Mutating an antibody Fv against a bacterial cupin

Our target was a bacterial Cupin 2 conserved barrel domain protein: MGKVSGVDMKSDPYAKYVIKTDIKFKPLEKITADRIIHDCPHDWFNQTLCKLNNSVVRLGIFKGEFHFHKHDNEDEFFFVLDGTFFVDYENKTIELKRHQGIVVPKGVVHRTRATKKAVVLMVELDSVTATGD

The starting Fv, numbered sequentially along each chain, was: VH: QVQLKESGPGLVAPSQSLSITCTVSGFSLAYAEIHWVRQPPGKGLEWLGVIYFGDIKAYNSALMSRLSINRDNSKSQVFLKLNSLQTDDTAIYYCARKVGGPSKRSEYWGQGTLVTVSA VL: DIQMTQSPASLSASVGETVTITCRASENVSDALAWYQHKQGKSPQLLVYNADDLAEGVPSRFSGSGSGTQFSLKINSLQPEDFGSYYCQHRKTLPYTFGGGTKLEIK

Co-folded model of the target and the binder:
């Protein structure tokens, strides 16, 4: 348990992220993202699509900013399907447009954000804590 | 109720060092993004720097040789230090918390503290 | 660093008028542009972020527009509480520099 004790739940910045970790598609089931994207009512939404070996493939539908965080043991792959997505690390910002991506290595403190709706494919180990370590 | 409050020395002589403390309440400082901004008299806002999770820091390029930002999470305090003061470092100094989150942006600012650099 | 050029530096207007303040970035900042109101003796207050998104609690008479390098803040039907200084700030990459400001005064 590395979480800070005494955090006021009313001010918890994580409470507004919608993060679904249940695996939505079984092996050999066609993965279809269009309905998920079309029907999403949330500004910051992340859904595990499937498992691949020890990794999960996730769909992100993002407008807003995530908090700065890191993952001690997991790399994160981001690949933009639509819109524009920003990754901040150190004092740098990487802008990713449609069909661009990046790997954020384990241990790197970073923040992800989108000024307008972005649709992002993600791959990471299934051990990841989505809000960070 | 998120609050930030700056506490500074008021009057400081040139060539000395300035130290300002931002004391926060209502949130965990360890995960927060805290910015410093100043306004010299009769001039505009000037971004000074930021400290965020993992003690990652960035500074205004013109000031980075003289400026440092540190924090003590257990005391809920962020510290701004500016060395080798000049009279044009006279300003109101603010700390601010930027809050991440979905579509809604919240920002919380301290009331500011005036620091005068004068012989 | 990205430089923000703001105009006009000062502006006089009457209650009920509509005014527009502009901001130019030296490089493309996409939509990562904020507007602040700053009244003497008060802390700066966020009005607009992401170029055209209104911050919580900000009246709808404020609106932002633009993308890339050219941005505007429009204030419809000025109210007495709107007089003060206005600043743009880019948020594309650190450092997050401010524009030089616009002082809005009552005519």
């Amino acid at each position: 348990m590395g979480k800070v004790s005494g955090v006021d739940m009313k001010s918890d910045p994580y409470a507004k992220y919608v993060i679904k970790t249940d695996i939505k598609f079984k092996p050999l089931e066609k993965i279809t993202a269009d309905r998920i994207i079309h029907d999403c009512p949330h500004d910051w939404f992340n859904q595990t699509l499937c498992k691949l070996n020890n990794s999960v493939v996730r769909l992100g539908i993002f407008k807003g900013e995530f908090h700065f965080h890191k993952h001690d043991n997991e790399d994160e792959f981001f690949f933009v399907l639509d819109g524009t997505f920003f990754v901040d690390y150190e004092n740098k910002t990487i802008e990713l447009k449609r069909h661009q991506g990046i790997v954020v290595p384990k241990g790197v403190v970073h923040r992800t954000r989108a000024t307008k709706k972005a649709v992002v494919l993600m791959v990471e180990l299934d051990s990841v804590t989505a809000t960070g370590d | 109720q998120v609050q930030l409050k700056e506490s500074g020395p008021g009057l400081v002589a040139p060539s000395q060092s300035l130290s300002i403390t931002c004391t926060v309440s209502g949130f965990s400082l360890a995960y927060a993004e805290i910015h410093w901004v100043r306004q010299p008299p009769g001039k505009g806002l000037e971004w000074l720097g930021v400290i965020y999770f993992g003690d990652i820091k960035a500074y205004n390029s013109a000031l980075m040789s003289r400026l440092s930002i540190n924090r003590d999470n257990s005391k809920s305090q962020v510290f701004l230090k500016l060395n080798s003061l000049q009279t044009d470092d006279t300003a109101i100094y603010y700390c601010a918390r930027k809050v991440g989150g979905p579509s809604k942006r919240s920002e919380y600012w301290g009331q500011g503290t005036l620091v005068t650099v004068s012989a | 660093d990205i430089q923000m050029t703001q105009s006009p530096a000062s502006l006089s207007a009457s209650v009920g008028e509509t005014v527009t303040i502009t901001c130019r970035a030296s490089e493309n900042v996409s939509d990562a542009l904020a507007w602040y109101q700053h009244k003497q003796g008060k802390s700066p207050q966020l009005l607009v972020y992401n170029a055209d998104d209104l911050a919580e609690g900000v009246p709808s008479r404020f609106s932002g527009s633009g993308s890339g390098t050219q941005f505007s803040l429009k204030i419809n039907s000025l109210q007495p509480e709107d007089f003060g200084s206005y600043y743009c700030q880019h948020r594309k990459t650190l450092p997050y520099t401010f524009g030089g400001g616009t002082k809005l005064e009552i005519k």

Every structure and outcome here came from a computer prediction, and none was measured in a lab.

The first variant combined heavy I56V and light A32V. Heavy I56 had rested against target E90, while light A32 only grazed target R113 and T115. This form was predicted to grip the target more tightly, and it became the running best. Heavy V56 kept its contact, light V32 settled against target F86 and T115, and neighboring light S30 and D31 gained polar contacts. The larger side chain at light 32 plausibly filled a gap, though neither mutation was tested alone.

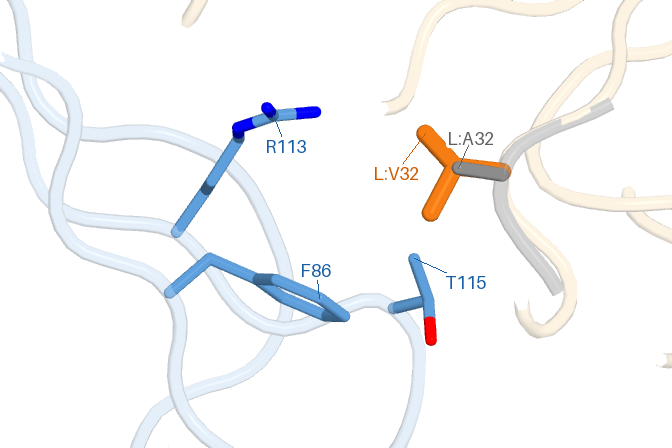
Light A32V is shown with the old side chain gray, the new one orange, and target F86, R113 and T115 blue. Dashes in these pictures mark polar contacts in a single prediction; the description keeps to bonds found in a majority of the models.

Next came light K92Y. The lysine had touched target F86, formed a salt bridge with target E95, and made backbone hydrogen bonds to target T93 and R113. In the model, the mutation seemed to help binding, so it was carried forward. Tyrosine kept the F86 contact and backbone bonds, and both leaned on and hydrogen-bonded to target E95. Its ring probably covered this partly hydrophobic patch better than a flexible lysine.

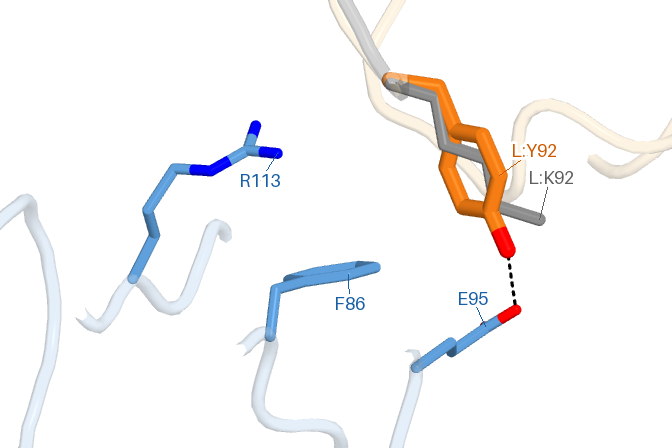
Light K92Y is shown with target F86, E95 and R113.

Heavy Y52M was then paired with light R91S. The tyrosine had lain against target F68 and R111, and the arginine had a backbone hydrogen bond to target R113. According to the prediction, the pair made the binder far worse at holding the target. Serine preserved the backbone bond, but methionine reached only target F68. Losing a flat ring against target R111 may have mattered, as may shortening light 91.

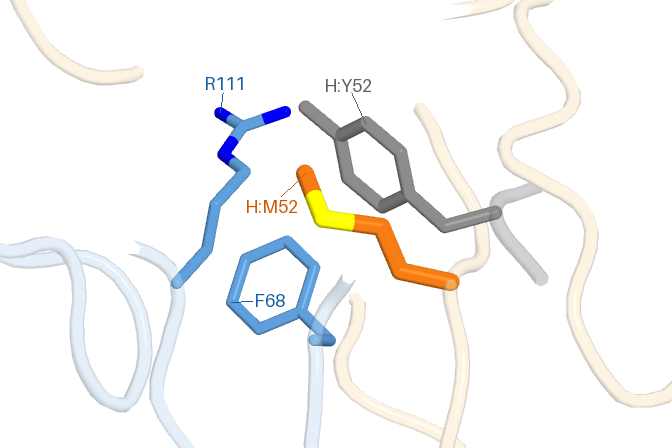
Heavy Y52M is shown with target F68 and R111.

Another variant carried heavy P102E and light T93Y. The proline had nestled against target K16, Y17 and W44, and the threonine had hydrogen-bonded to target T93. The model marked this as probably a much worse binder. The pose shifted, and both new side chains hardly reached the target. Glutamate was likely a poor substitute for a compact ring beside aromatic residues, and the threonine's bond was gone too.

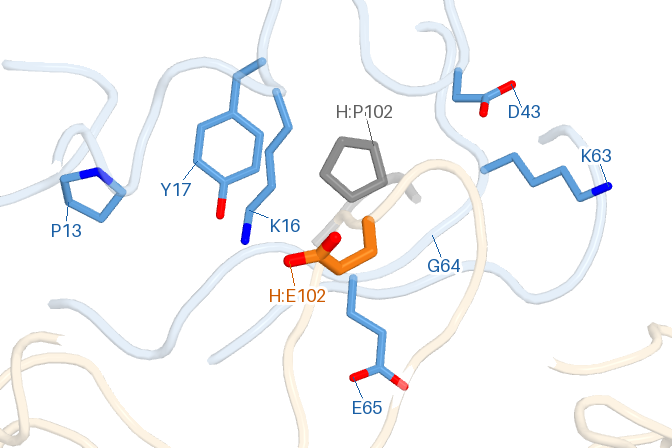
Heavy P102E is shown with target residues including P13, K16, Y17 and E65.

Heavy E33I came with light Y92K. Heavy E33 had formed a salt bridge with target R111 while sitting near the like charge of target E65; light Y92 had covered target F86 and E95. Binding dropped sharply, per the model. No reliable pose emerged, so contacts could not explain it, but the variant undid an earlier gain and removed a charge partner.

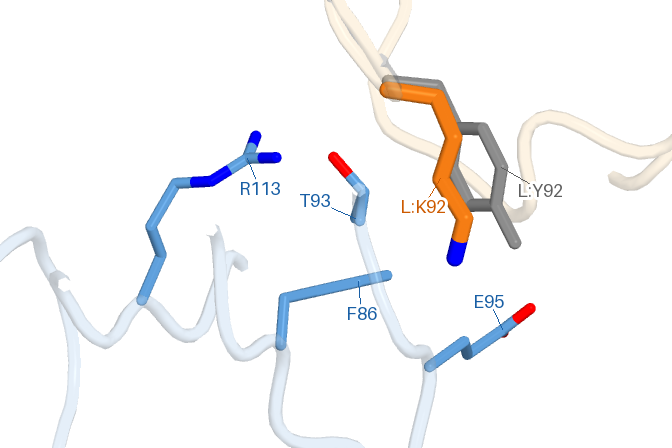
Light Y92K, laid onto the earlier design's pose, is shown with target F86, T93, E95 and R113.

Heavy E33T changed only that glutamate near target R111 and E65. This form was expected to grip far less tightly than the running best. Threonine merely brushed target F68, and heavy Y52 lost its contact with target R111. The salt bridge had apparently been worth more than any repulsion from target E65.

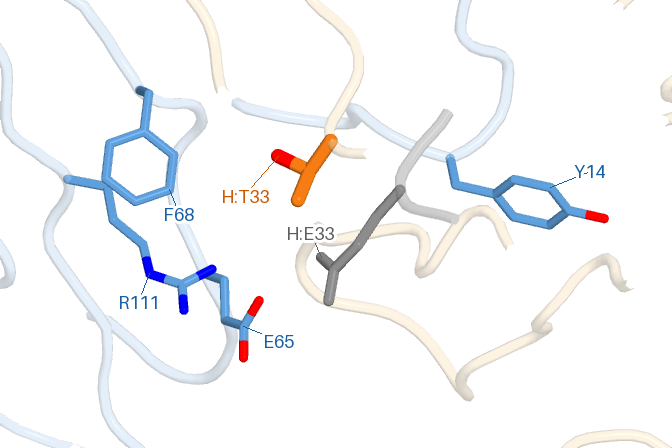
Heavy E33T is shown with target Y14, E65, F68 and R111.

The next variant joined light D53E and light T93N. The aspartate had paired with target K116, and the threonine had bonded to target T93. In the prediction, these seemed to hurt binding. The longer glutamate switched its salt bridge to target K63, while asparagine lost the hydrogen bond. That unreplaced bond was one possible cause, though this variant could not separate the two mutations.

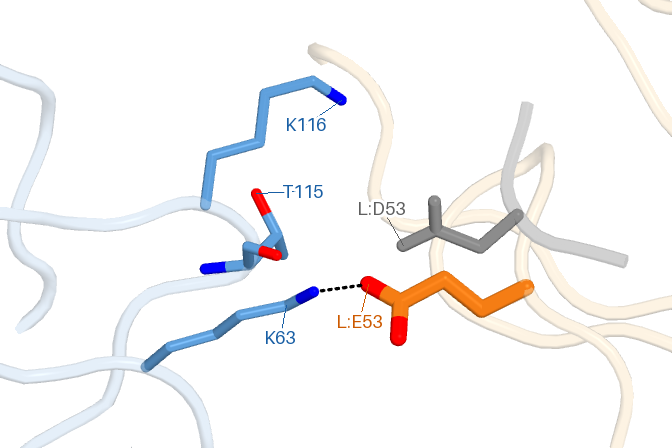
Light D53E is shown with target K63, T115 and K116.

Light N28D and light Y92E replaced two residues that had hydrogen-bonded to target E95, the tyrosine also touching target F86. According to the prediction, they left the binder far worse at holding the target. It could not be placed with confidence, so the reason was conjecture: two hydrogen-bond donors had become negative charges beside an acidic residue.

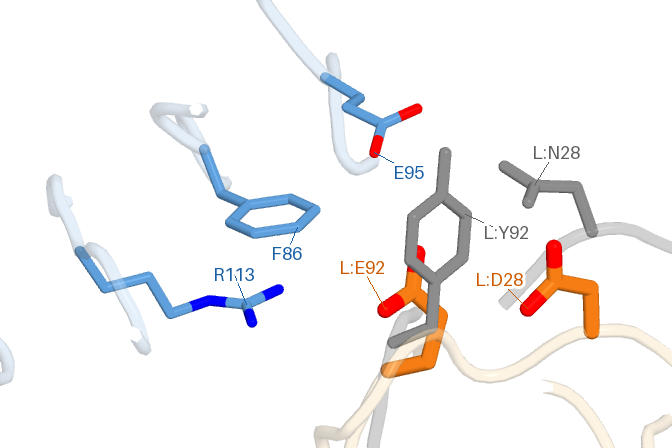
Light Y92E and light N28D are shown with target F86, E95 and R113.

Then came heavy E33Y with light R91L, replacing the salt-bridge partner of target R111 and the arginine with a backbone bond to target R113. The computed verdict was probably a worse binder. Leucine kept the backbone bond, and tyrosine lay against target F68 and R111. Those ring contacts may not have repaid the lost charge pair, although leucine could have contributed.

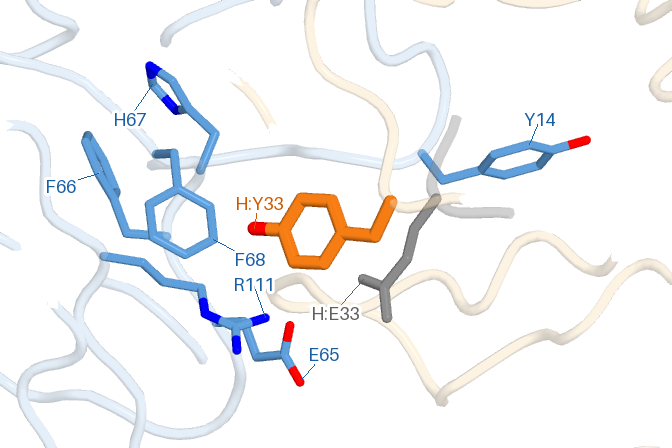
Heavy E33Y is shown with target residues including E65, F68 and R111.

Light T93N was also tried alone, at the threonine that hydrogen-bonded to target T93. Binding dropped, per the model. Asparagine scarcely reached that residue, the pose shifted, and heavy Y52 came away from target R111. Being polar was apparently not enough; threonine's short, branched shape probably put its hydroxyl just where it was needed.

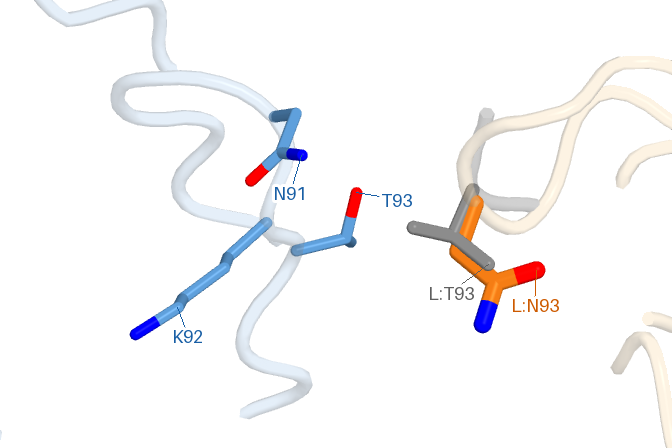
Light T93N is shown with target N91, K92 and T93.

Heavy F53D and light T93W changed a phenylalanine resting on target H67 and that same bonding threonine. This form was predicted to grip much less tightly. Aspartate found a hydrogen bond to the backbone of target F68, but tryptophan made little contact, and light N28 and S30 lost contacts with target E95 and F86, respectively. The bulky ring may have disturbed the light chain's fit, on top of the lost aromatic contact at heavy 53.

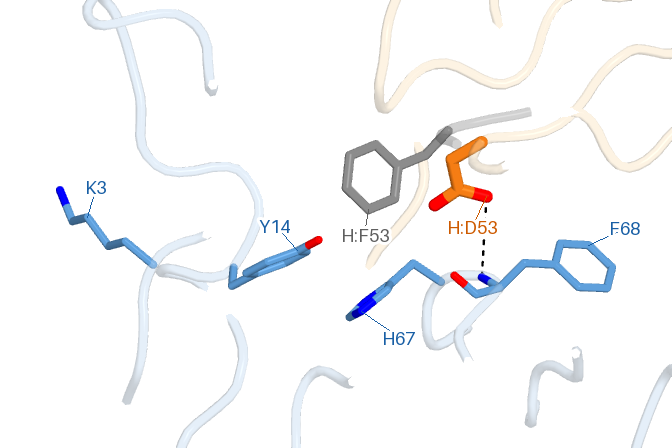
Heavy F53D is shown with target K3, Y14, H67 and F68.

Heavy Y52F and heavy G54P followed. The tyrosine had touched target F68 and R111, while the glycine had no lasting contact. In the model, the pair seemed to help binding, and both joined the running best. Phenylalanine kept both contacts without the hydroxyl, proline met target F68, and heavy F53 gained target Y14. Proline may have added nonpolar surface and steadied the loop, but the credit could not be divided.

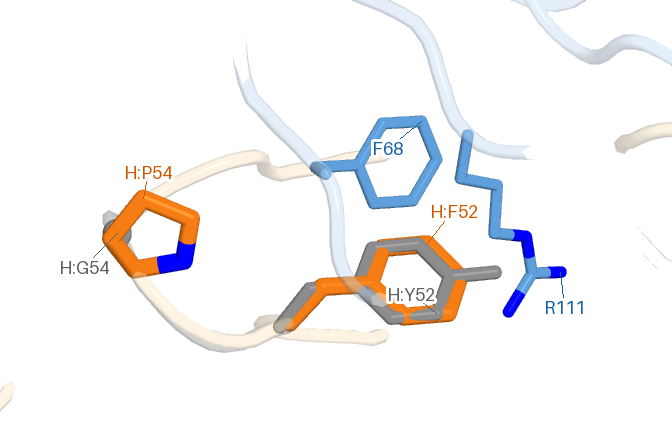
Heavy Y52F and heavy G54P are shown with target F68 and R111.

On that background, heavy G100D replaced a glycine that had skimmed target P13 and Y14. According to the prediction, the binder was about as good at holding the target, and glycine stayed. Aspartate sat near the like charge of target E65, which lost its backbone bond to heavy G101 but gained a salt bridge with heavy R105. Gains and losses perhaps canceled.

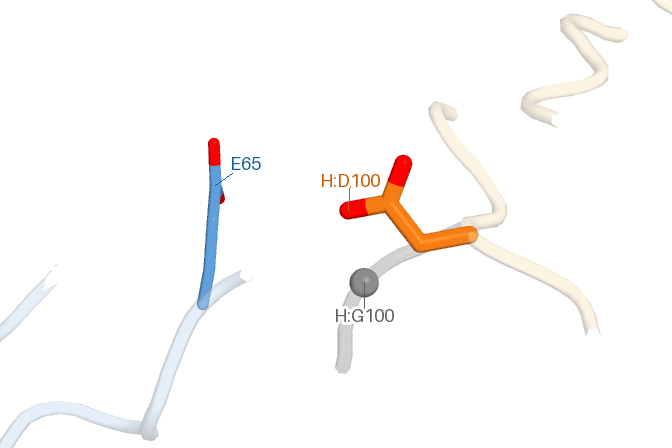
Heavy G100D is shown with target E65, the old binder laid onto the new pose.

Heavy P54E exchanged the proline lying against target F68. The model's reading was probably a worse binder. Glutamate found no stable partner, and heavy F53 lost target Y14, although heavy E33 regained its salt bridge with target R111. This suggested that a compact nonpolar ring suited the spot better than a flexible acid.

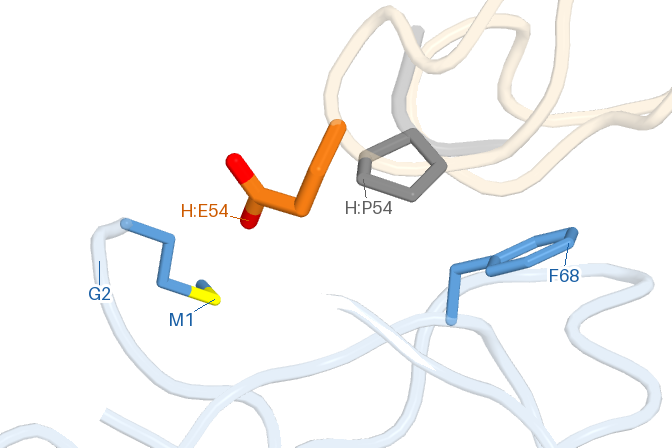
Heavy P54E is shown with target M1, G2 and F68.

Heavy G100A was combined with light L94Y. The glycine had lightly touched target P13 and Y14, and the leucine had rested on target N91. Modeled binding fell. Alanine met target E65 and H67, and tyrosine kept target N91, but the pose shifted and heavy F52 lost target R111. Extra bulk at either site may have displaced the binder.

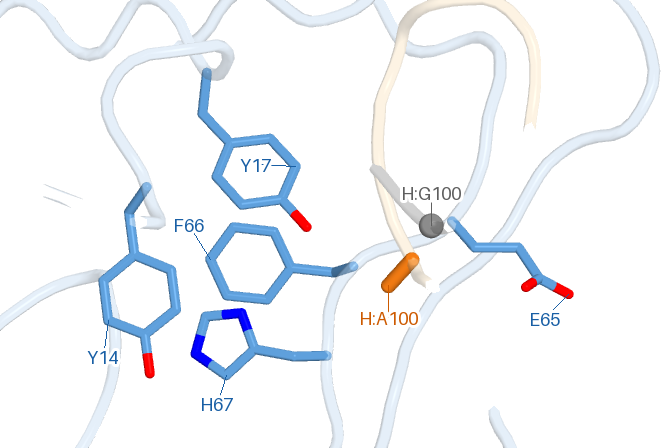
Heavy G100A is shown with target residues including Y14, E65 and H67.

Heavy E33T was tried again on the newer running best, where the glutamate sat near target E65 without a salt bridge to target R111. This form was predicted to grip less tightly. Threonine only grazed target Y14, and heavy K98 lost its salt bridge with target E65. The glutamate may therefore have supported a wider network of charges.

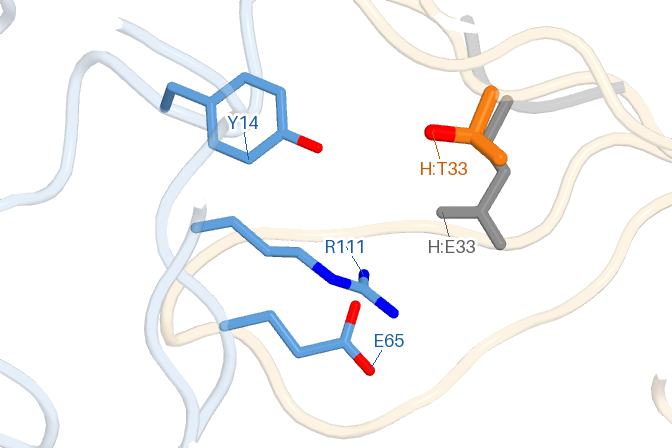
Heavy E33T is shown with target Y14, E65 and R111.

The best design overall, predicted to bind far better than the start, carried heavy Y52F, G54P and I56V with light A32V and K92Y: VH: QVQLKESGPGLVAPSQSLSITCTVSGFSLAYAEIHWVRQPPGKGLEWLGVIFFPDVKAYNSALMSRLSINRDNSKSQVFLKLNSLQTDDTAIYYCARKVGGPSKRSEYWGQGTLVTVSA VL: DIQMTQSPASLSASVGETVTITCRASENVSDVLAWYQHKQGKSPQLLVYNADDLAEGVPSRFSGSGSGTQFSLKINSLQPEDFGSYYCQHRYTLPYTFGGGTKLEIK

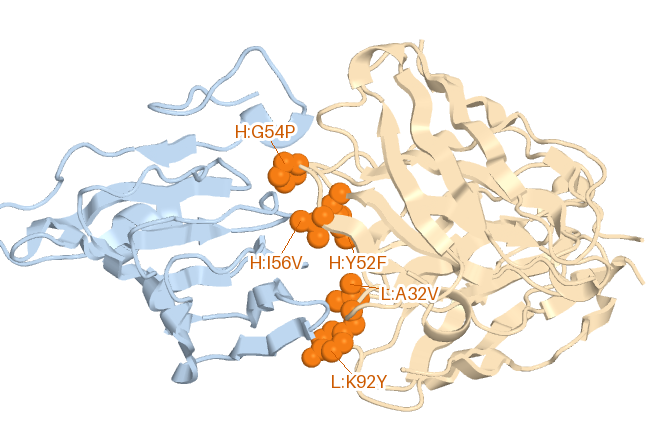
The final complex is shown with the target pale blue, the binder pale orange, and side chains that differ from the start as orange spheres.

So what did this target want? The predictions favored aromatic or compact nonpolar side chains around two target phenylalanines: heavy F52, P54 and V56 against target F68, and light V32 and Y92 against target F86. Of the retained mutations, only light K92Y was introduced alone. The favored design also kept heavy P102 against target K16, Y17 and W44, heavy F53 against target Y14 and H67, and light D31, D52 and D53 paired with target K116.

Among polar residues, the predictions favored glutamate at heavy 33, threonine at light 93, and hydrogen-bond donors facing target E95. They disfavored every variant that enlarged light 93 or removed the charge at heavy 33, as well as those that put an acid in place of a contacting ring at heavy 53, 54 or 102 or at light 92, though much of that evidence came from paired mutations.